# Substitutions in a nanobody directed at a DUF6950 domain-containing protein

Target, a DUF6950 domain-containing protein: MIRVSDWETRLSEYIAAMRLEPFAWGQNDCCTFSAGAIEAITGTDPMPEFRGKYDTALGAARTLDGKTLEEVLDAKFDEIPIGFAQRGDLAMFDGCVGVIGGDYGWFVSEDGLERIKRPLWDKAWGVGRG

Starting nanobody, numbered sequentially along the chain: QVQLQESGGGLVQAGGSLRLSCAASGNLDSFFIMGWYRQAPGKEREFVAGISFFGGTRYADSVKGRFTISRDNAKNTVYLQMNSLKPEDTAVYYCAVASLPRFNREETYRYWGQGTQVTVSS

Predicted starting complex, target first:
Amino acid sequence: MIRVSDWETRLSEYIAAMRLEPFAWGQNDCCTFSAGAIEAITGTDPMPEFRGKYDTALGAARTLDGKTLEEVLDAKFDEIPIGFAQRGDLAMFDGCVGVIGGDYGWFVSEDGLERIKRPLWDKAWGVGRG
Amino acid sequence: QVQLQESGGGLVQAGGSLRLSCAASGNLDSFFIMGWYRQAPGKEREFVAGISFFGGTRYADSVKGRFTISRDNAKNTVYLQMNSLKPEDTAVYYCAVASLPRFNREETYRYWGQGTQVTVSS
């Protein structure tokens, strides 16, 4: 994956559009939100198996096919030290993936996006750095 | 509707082990996390451990390394293996489910079990 030349603008527009979107399995959950952000900055949906494929928590779990979300992300992206993670990369918090905005990440919540600060992240992955 | 039934509590000597189970029935389609809270007499209820449908786990610092949460998806059952038990682990342990992927936000847990007593004697 390679970031498009105007990825910063596309990410900003995506976050603005999603800022107040409510949580909905298969439409706006941590997988689909983060996949949408990656698609905005690279042009490619890295997790096409998720969007629109389920509408329940159990359906989301079945889509993982016996893997954890962390294992799925490890197969699709390279882990990086949290201190080196930058805007547009991925972070994990409480088993949920979000998109890094700077010293915080954007993570889905019940009624919009929540900012989770870098010290709370459990793990990070690079997106289109190369 | 969701019903949660805890089991496996009891009396155990310090240093011992117990395994709690939480069986869930009903419609779990709207829920992301199954978790354990505990409440000692005269204290506020506190987070112990949680596990998500995506396989992520989280532990309170006070139990990290001694307690292990696991989940059997086929049975909709969550287990809490408690090793190296201490008198301060004495509490009623509650199983609960939440719709958000945020383990330690008690207010998001919609359904709670009735609790199972764990007593650790010295």

All structures and effects on binding described here were computed, and none was measured in a laboratory.

## Trial 1: Leu100Gln

Leu100Gln was predicted to bind far better than the starting nanobody. In CDR3, Leu100 had rested against target Ser109 and Glu110. Glutamine stayed against Glu110 and hydrogen-bonded to its backbone, suggesting that this loop suited an amide better than a purely hydrophobic group. Binder Asp29 also gained a backbone hydrogen bond to target Trp25. The variant became the parent.

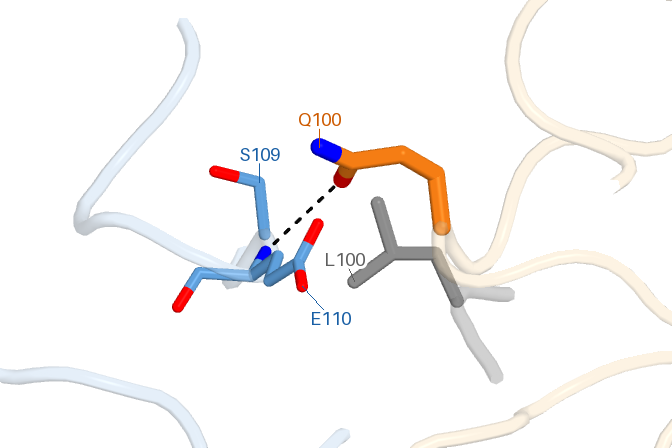
Leu100Gln beside target Ser109 and Glu110, with the old side chain gray, the new one orange and target residues blue. Only one of the repeated predictions is pictured each time, with dashes for its possible hydrogen bonds; the text follows the consensus of the predictions, so the two can differ.

## Trial 2: Phe103Asn

Phe103Asn was expected to compromise binding severely. In the parent's CDR3, Phe103 lay against target Asp94 and hydrogen-bonded to it through the backbone. The variant could not be placed reliably on the target, so its contacts were unknown. A small polar side chain may have been unable to support the loop as the ring had. The parent was retained.

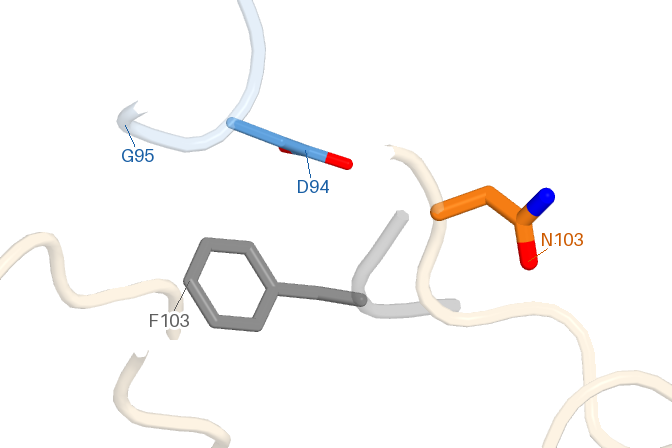
Phe103Asn, superimposed on the parent's pose, near target Asp94 and Gly95.

## Trial 3: Pro101Met + Phe103Leu

Following Pro101Met + Phe103Leu, the modelled complex showed greatly impaired binding. Binder position 101 exchanged its contact with target Cys30 for Phe93, Cys96, Phe107 and Ile116, while Leu103 preserved the interactions with target Asp94. Between them, binder Arg102 lost its hydrogen bond to the target Val108 backbone. Either the longer methionine or the missing ring could have disturbed CDR3, and neither substitution was kept.

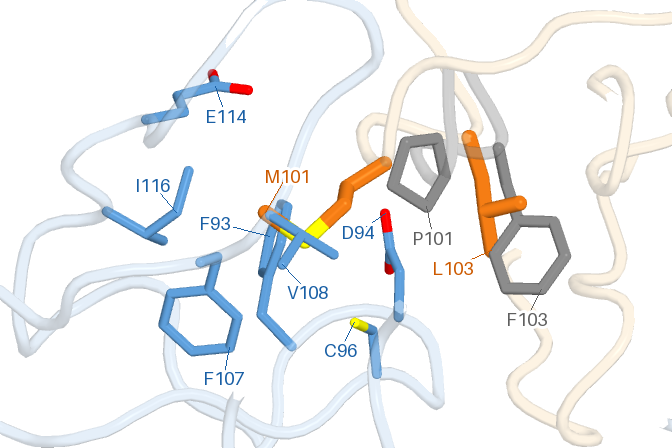
Pro101Met + Phe103Leu with target Phe93, Asp94, Cys96, Phe107 and Ile116.

## Trial 4: Phe32Trp + Arg102Tyr

According to the prediction, Phe32Trp + Arg102Tyr sharply decreased binding. In CDR1, Trp32 met target Phe23 and Trp25, as phenylalanine had. Binder Tyr102 still contacted target Phe93 and hydrogen-bonded to the Val108 backbone, but could not replace arginine's salt bridge to Glu114. The lost charge and the extra bulk at position 32 were both possible causes. The parent stayed unchanged.

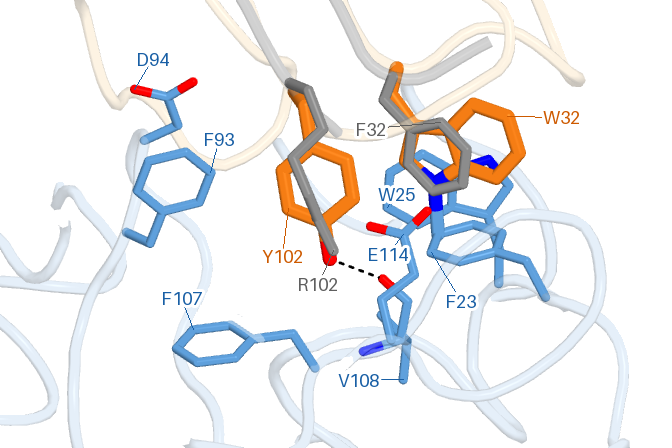
Phe32Trp + Arg102Tyr with target Phe23, Trp25, Phe93, Val108 and Glu114.

## Trial 5: Phe31Ile + Phe103Arg

Set against the parent, the Phe31Ile + Phe103Arg variant was a much weaker predicted binder. CDR1 position 31 only grazed the target with either side chain. Binder Arg103 gave up the interactions with target Asp94 and merely brushed Glu114, and the nanobody shifted on the target. The loss at Asp94 seemed the likelier cause, although the substitutions were not separated. Both were discarded.

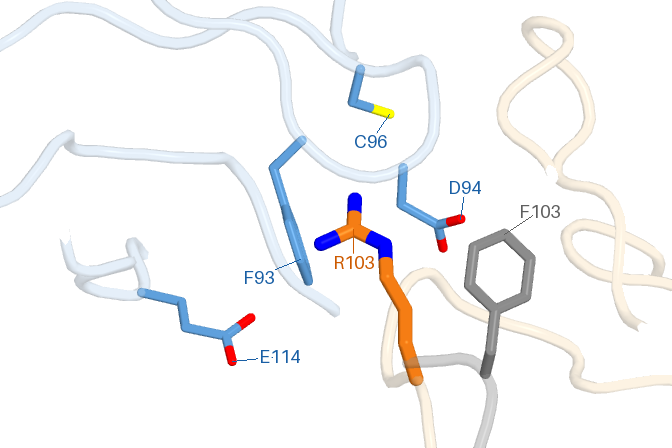
Phe103Arg near target Phe93, Asp94, Cys96 and Glu114, with the parent superimposed on the variant's pose.

## Trial 6: Arg102Val

The nanobody with Arg102Val was computed to be a far weaker hit than the parent. Valine still touched target Phe93, but both the hydrogen bond to the Val108 backbone and the salt bridge to Glu114 disappeared. The short, branched side chain apparently offered too little surface to compensate, and it was not carried forward.

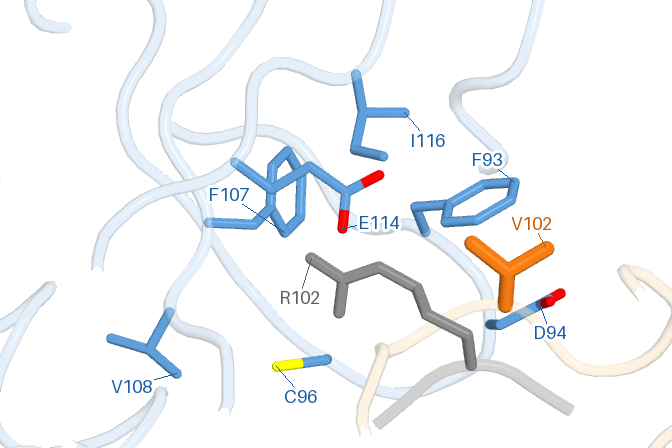
Arg102Val with target Phe93, Val108 and Glu114.

## Trial 7: Ser52Asn + Arg102Phe

For Ser52Asn + Arg102Phe, the prediction was better binding. In CDR2, Ser52 had made no consistent contact, whereas the longer Asn52 hydrogen-bonded to the backbone of target Asp94 and Gly95. Binder Phe102 lost arginine's polar bonds but lay against target Phe93, Ser109, Glu114 and Ile116. The new hydrogen bonds, the broader packing or both could have produced the gain. This variant became the parent.

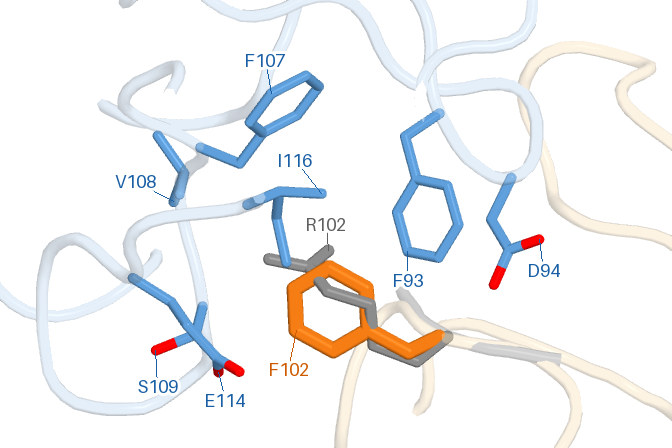
Arg102Phe with target Phe93, Ser109, Glu114 and Ile116.

## Trial 8: Arg58Lys + Pro101Gly

With Arg58Lys + Pro101Gly, binding was expected to improve. In CDR2, Lys58 preserved arginine's salt bridge to target Asp94. Binder Pro101 had contacted target Ser109, while Gly101 only skimmed Cys96, so contacts at the substituted positions did not explain the gain. Glycine's flexibility may have let the loops settle differently, since binder Asp29 traded earlier hydrogen bonds for backbone pairing with target Ala57 and Leu58. Both substitutions entered the parent.

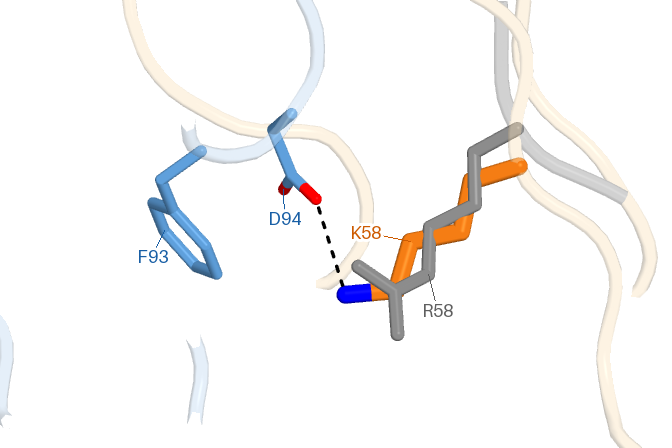
Arg58Lys beside target Phe93 and Asp94.

## Trial 9: Lys58Arg

After the reversion Lys58Arg, the modelled complex showed essentially unchanged binding. Arginine kept the salt bridge to target Asp94 and added another to Asp122 without evident benefit. Either positive side chain therefore seemed adequate, which pointed to Pro101Gly as the source of the preceding gain. The parent kept Lys58.

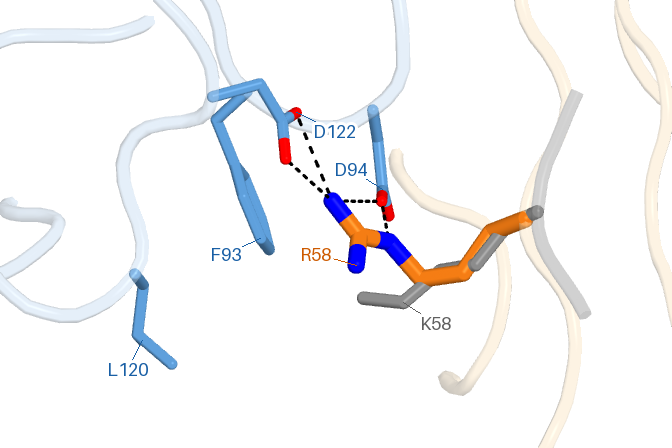
Lys58Arg with target Phe93, Asp94, Leu120 and Asp122.

## Trial 10: Phe102Leu

In the model, Phe102Leu greatly decreased binding. In the current parent, Phe102 contacted target Phe93, Asp94, Cys96 and Phe107, of which leucine reached only Phe93. As with valine, hydrophobicity alone appeared insufficient, and a broad, flat ring probably covered this partly aromatic surface better. Phe102 was retained.

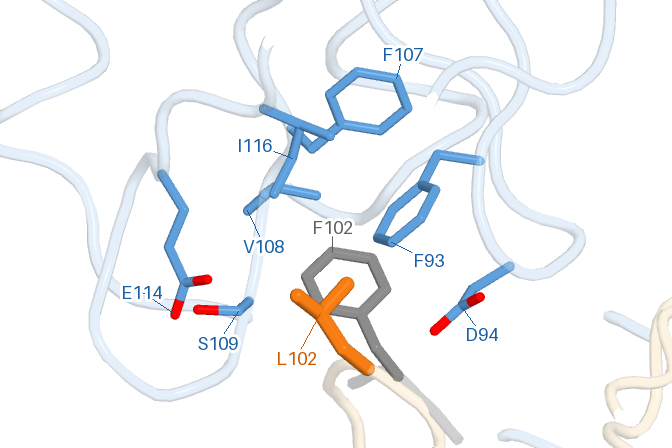
Phe102Leu with target Phe93, Asp94 and Phe107.

## Trial 11: Phe54Tyr + Phe103Ile

Relative to the parent, the Phe54Tyr + Phe103Ile variant was predicted to be a far weaker binder. In CDR2, Tyr54 kept the backbone hydrogen bond with target Leu69 and gained contact with Cys96, but lost Trp25, Cys31, Ala60 and Ala61. Binder Ile103 maintained the interactions with target Asp94, while binder Asp29 lost its backbone pairing with target Ala57 and Leu58. Either the added hydroxyl or the loss of the CDR3 ring might have unsettled the interface. Neither substitution was adopted.

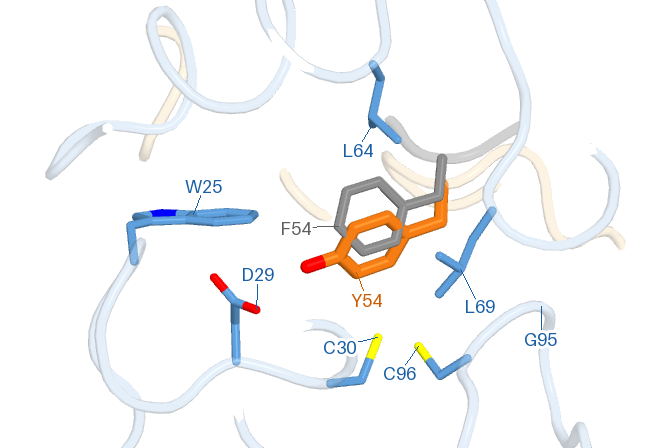
Phe54Tyr with target Trp25, Cys30, Leu64, Leu69 and Cys96.

## Trial 12: Lys58Leu + Arg105Lys

The nanobody carrying Lys58Leu + Arg105Lys was a weaker predicted hit than the parent. Leucine at binder position 58 scarcely reached target Asp94 and could not form the salt bridge. In CDR3, Lys105 kept the salt bridge to target Glu114 and gained another to Asp111. The missing charge at position 58 was thus the more plausible cause, though it was not tested alone. The parent was kept.

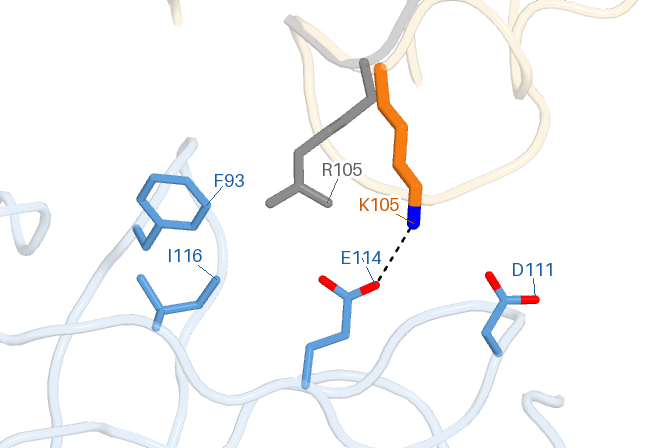
Arg105Lys with target Phe93, Asp111, Glu114 and Ile116.

## Trial 13: Thr108Ser

Thr108Ser made no appreciable difference to predicted binding. In CDR3, Thr108 had made only glancing contact with target Glu110, whereas serine hydrogen-bonded to it. At the edge of the interface, such a bond may have done little more than replace one to water. Thr108 remained in the parent.

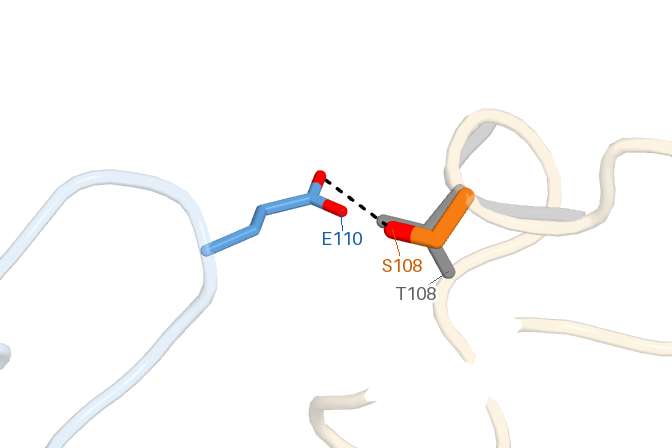
Thr108Ser beside target Glu110.

## Trial 14: Asp29Leu

Introducing Asp29Leu was expected to weaken binding greatly. In CDR1, Asp29 had sat against target Thr56 and Leu58 and formed backbone hydrogen bonds with Ala57 and Leu58. Leucine lost those bonds and hardly met Thr56 and Ala57. Although the bonds involved the backbone, the side chain seemed to help position it, perhaps because a small acidic group suits the start of a helix. The substitution was dropped.

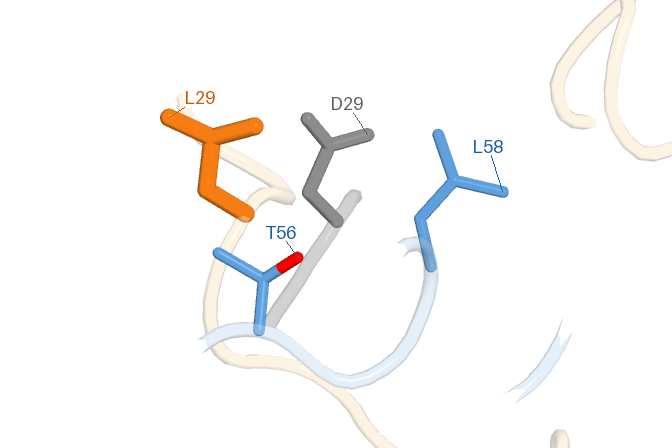
Asp29Leu beside target Thr56 and Leu58.

## Trial 15: Ser30Asn + Phe54Tyr

Following Ser30Asn + Phe54Tyr, computed binding was about the same as the parent's. In CDR1, Ser30 had lightly touched target Thr56 and Ala57, whereas Asn30 settled against Thr56 and hydrogen-bonded to the Ala57 backbone. Binder Tyr54 kept phenylalanine's contacts except that with target Trp25. Tyrosine thus appeared tolerable, casting suspicion on Phe103Ile in trial 11, although Asn30 could have masked a cost. The parent was unchanged.

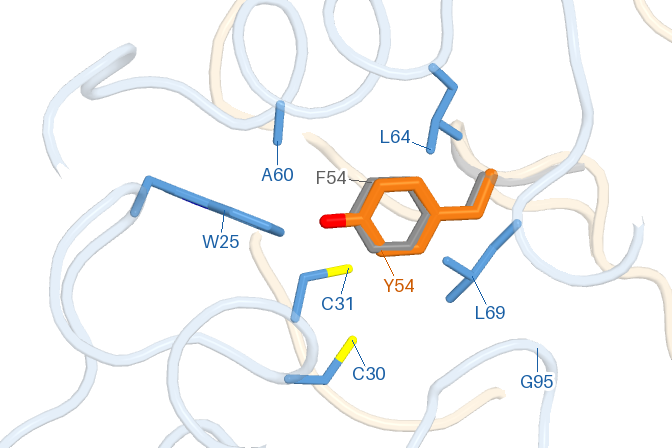
Phe54Tyr with target Trp25, Cys30, Cys31, Ala60, Leu64 and Leu69.

## Trial 16: Phe32Tyr + Lys58Leu

According to the model, Phe32Tyr + Lys58Leu strongly decreased binding. In the parent, Phe32 nestled against target Trp25, Ala57 and Cys96, and Lys58 paired with target Asp94. No dependable pose emerged for the variant, so its contacts could not explain the result. A hydroxyl in largely nonpolar surroundings may have compounded the loss of the positive charge. Neither substitution was kept.

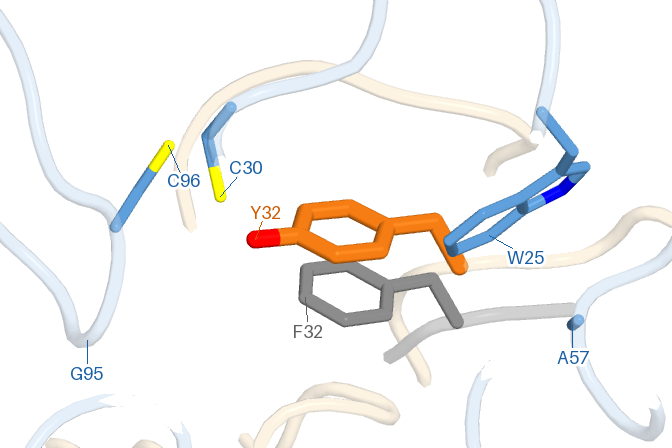
Phe32Tyr with target Trp25, Cys30, Ala57, Gly95 and Cys96.

## Ser52Asn + Arg58Lys + Leu100Gln + Pro101Gly + Arg102Phe

The best design was the parent established in trial 8. Its interface was modelled with confidence, and it was predicted to bind far better than the starting nanobody.

Final sequence: QVQLQESGGGLVQAGGSLRLSCAASGNLDSFFIMGWYRQAPGKEREFVAGINFFGGTKYADSVKGRFTISRDNAKNTVYLQMNSLKPEDTAVYYCAVASQGFFNREETYRYWGQGTQVTVSS

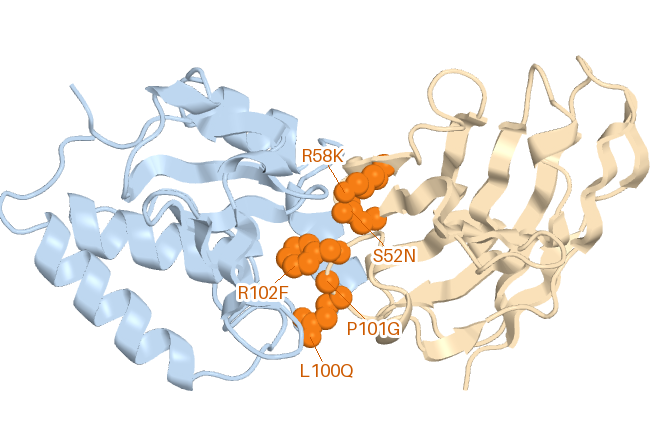
The final complex, with the target pale blue, the nanobody pale orange and side chains that differ from the start as orange spheres.

The predictions favored an aromatic core on the binder. Phe54 occupied a hydrophobic site formed by target Trp25, Cys30, Cys31, Ala60, Ala61, Leu64 and Leu69, with binder Phe32 and Phe53 covering the adjacent surface. Binder Phe102 spanned target Phe93, Cys96 and Phe107, and binder Phe103 lay against target Asp94.

Around this core, the predictions favored binder Asp29 at the helix beginning with target Ala57, glutamine at position 100 beside target Glu110, and probably a flexible glycine at 101. Target Asp94 was met by lysine or arginine at binder position 58, and its backbone by Asn52, whose separate contribution was not established. Positively charged binder Arg105 paired with target Glu114.

The predictions disfavored leucine at binder position 29 and smaller aliphatic residues at 102. Every variant that replaced Phe103, enlarged Phe32 or removed the charge at 58 also fared worse, although among these only Phe103Asn was tested alone. An extra salt bridge or hydrogen bond at the rim did not by itself ensure better predicted binding.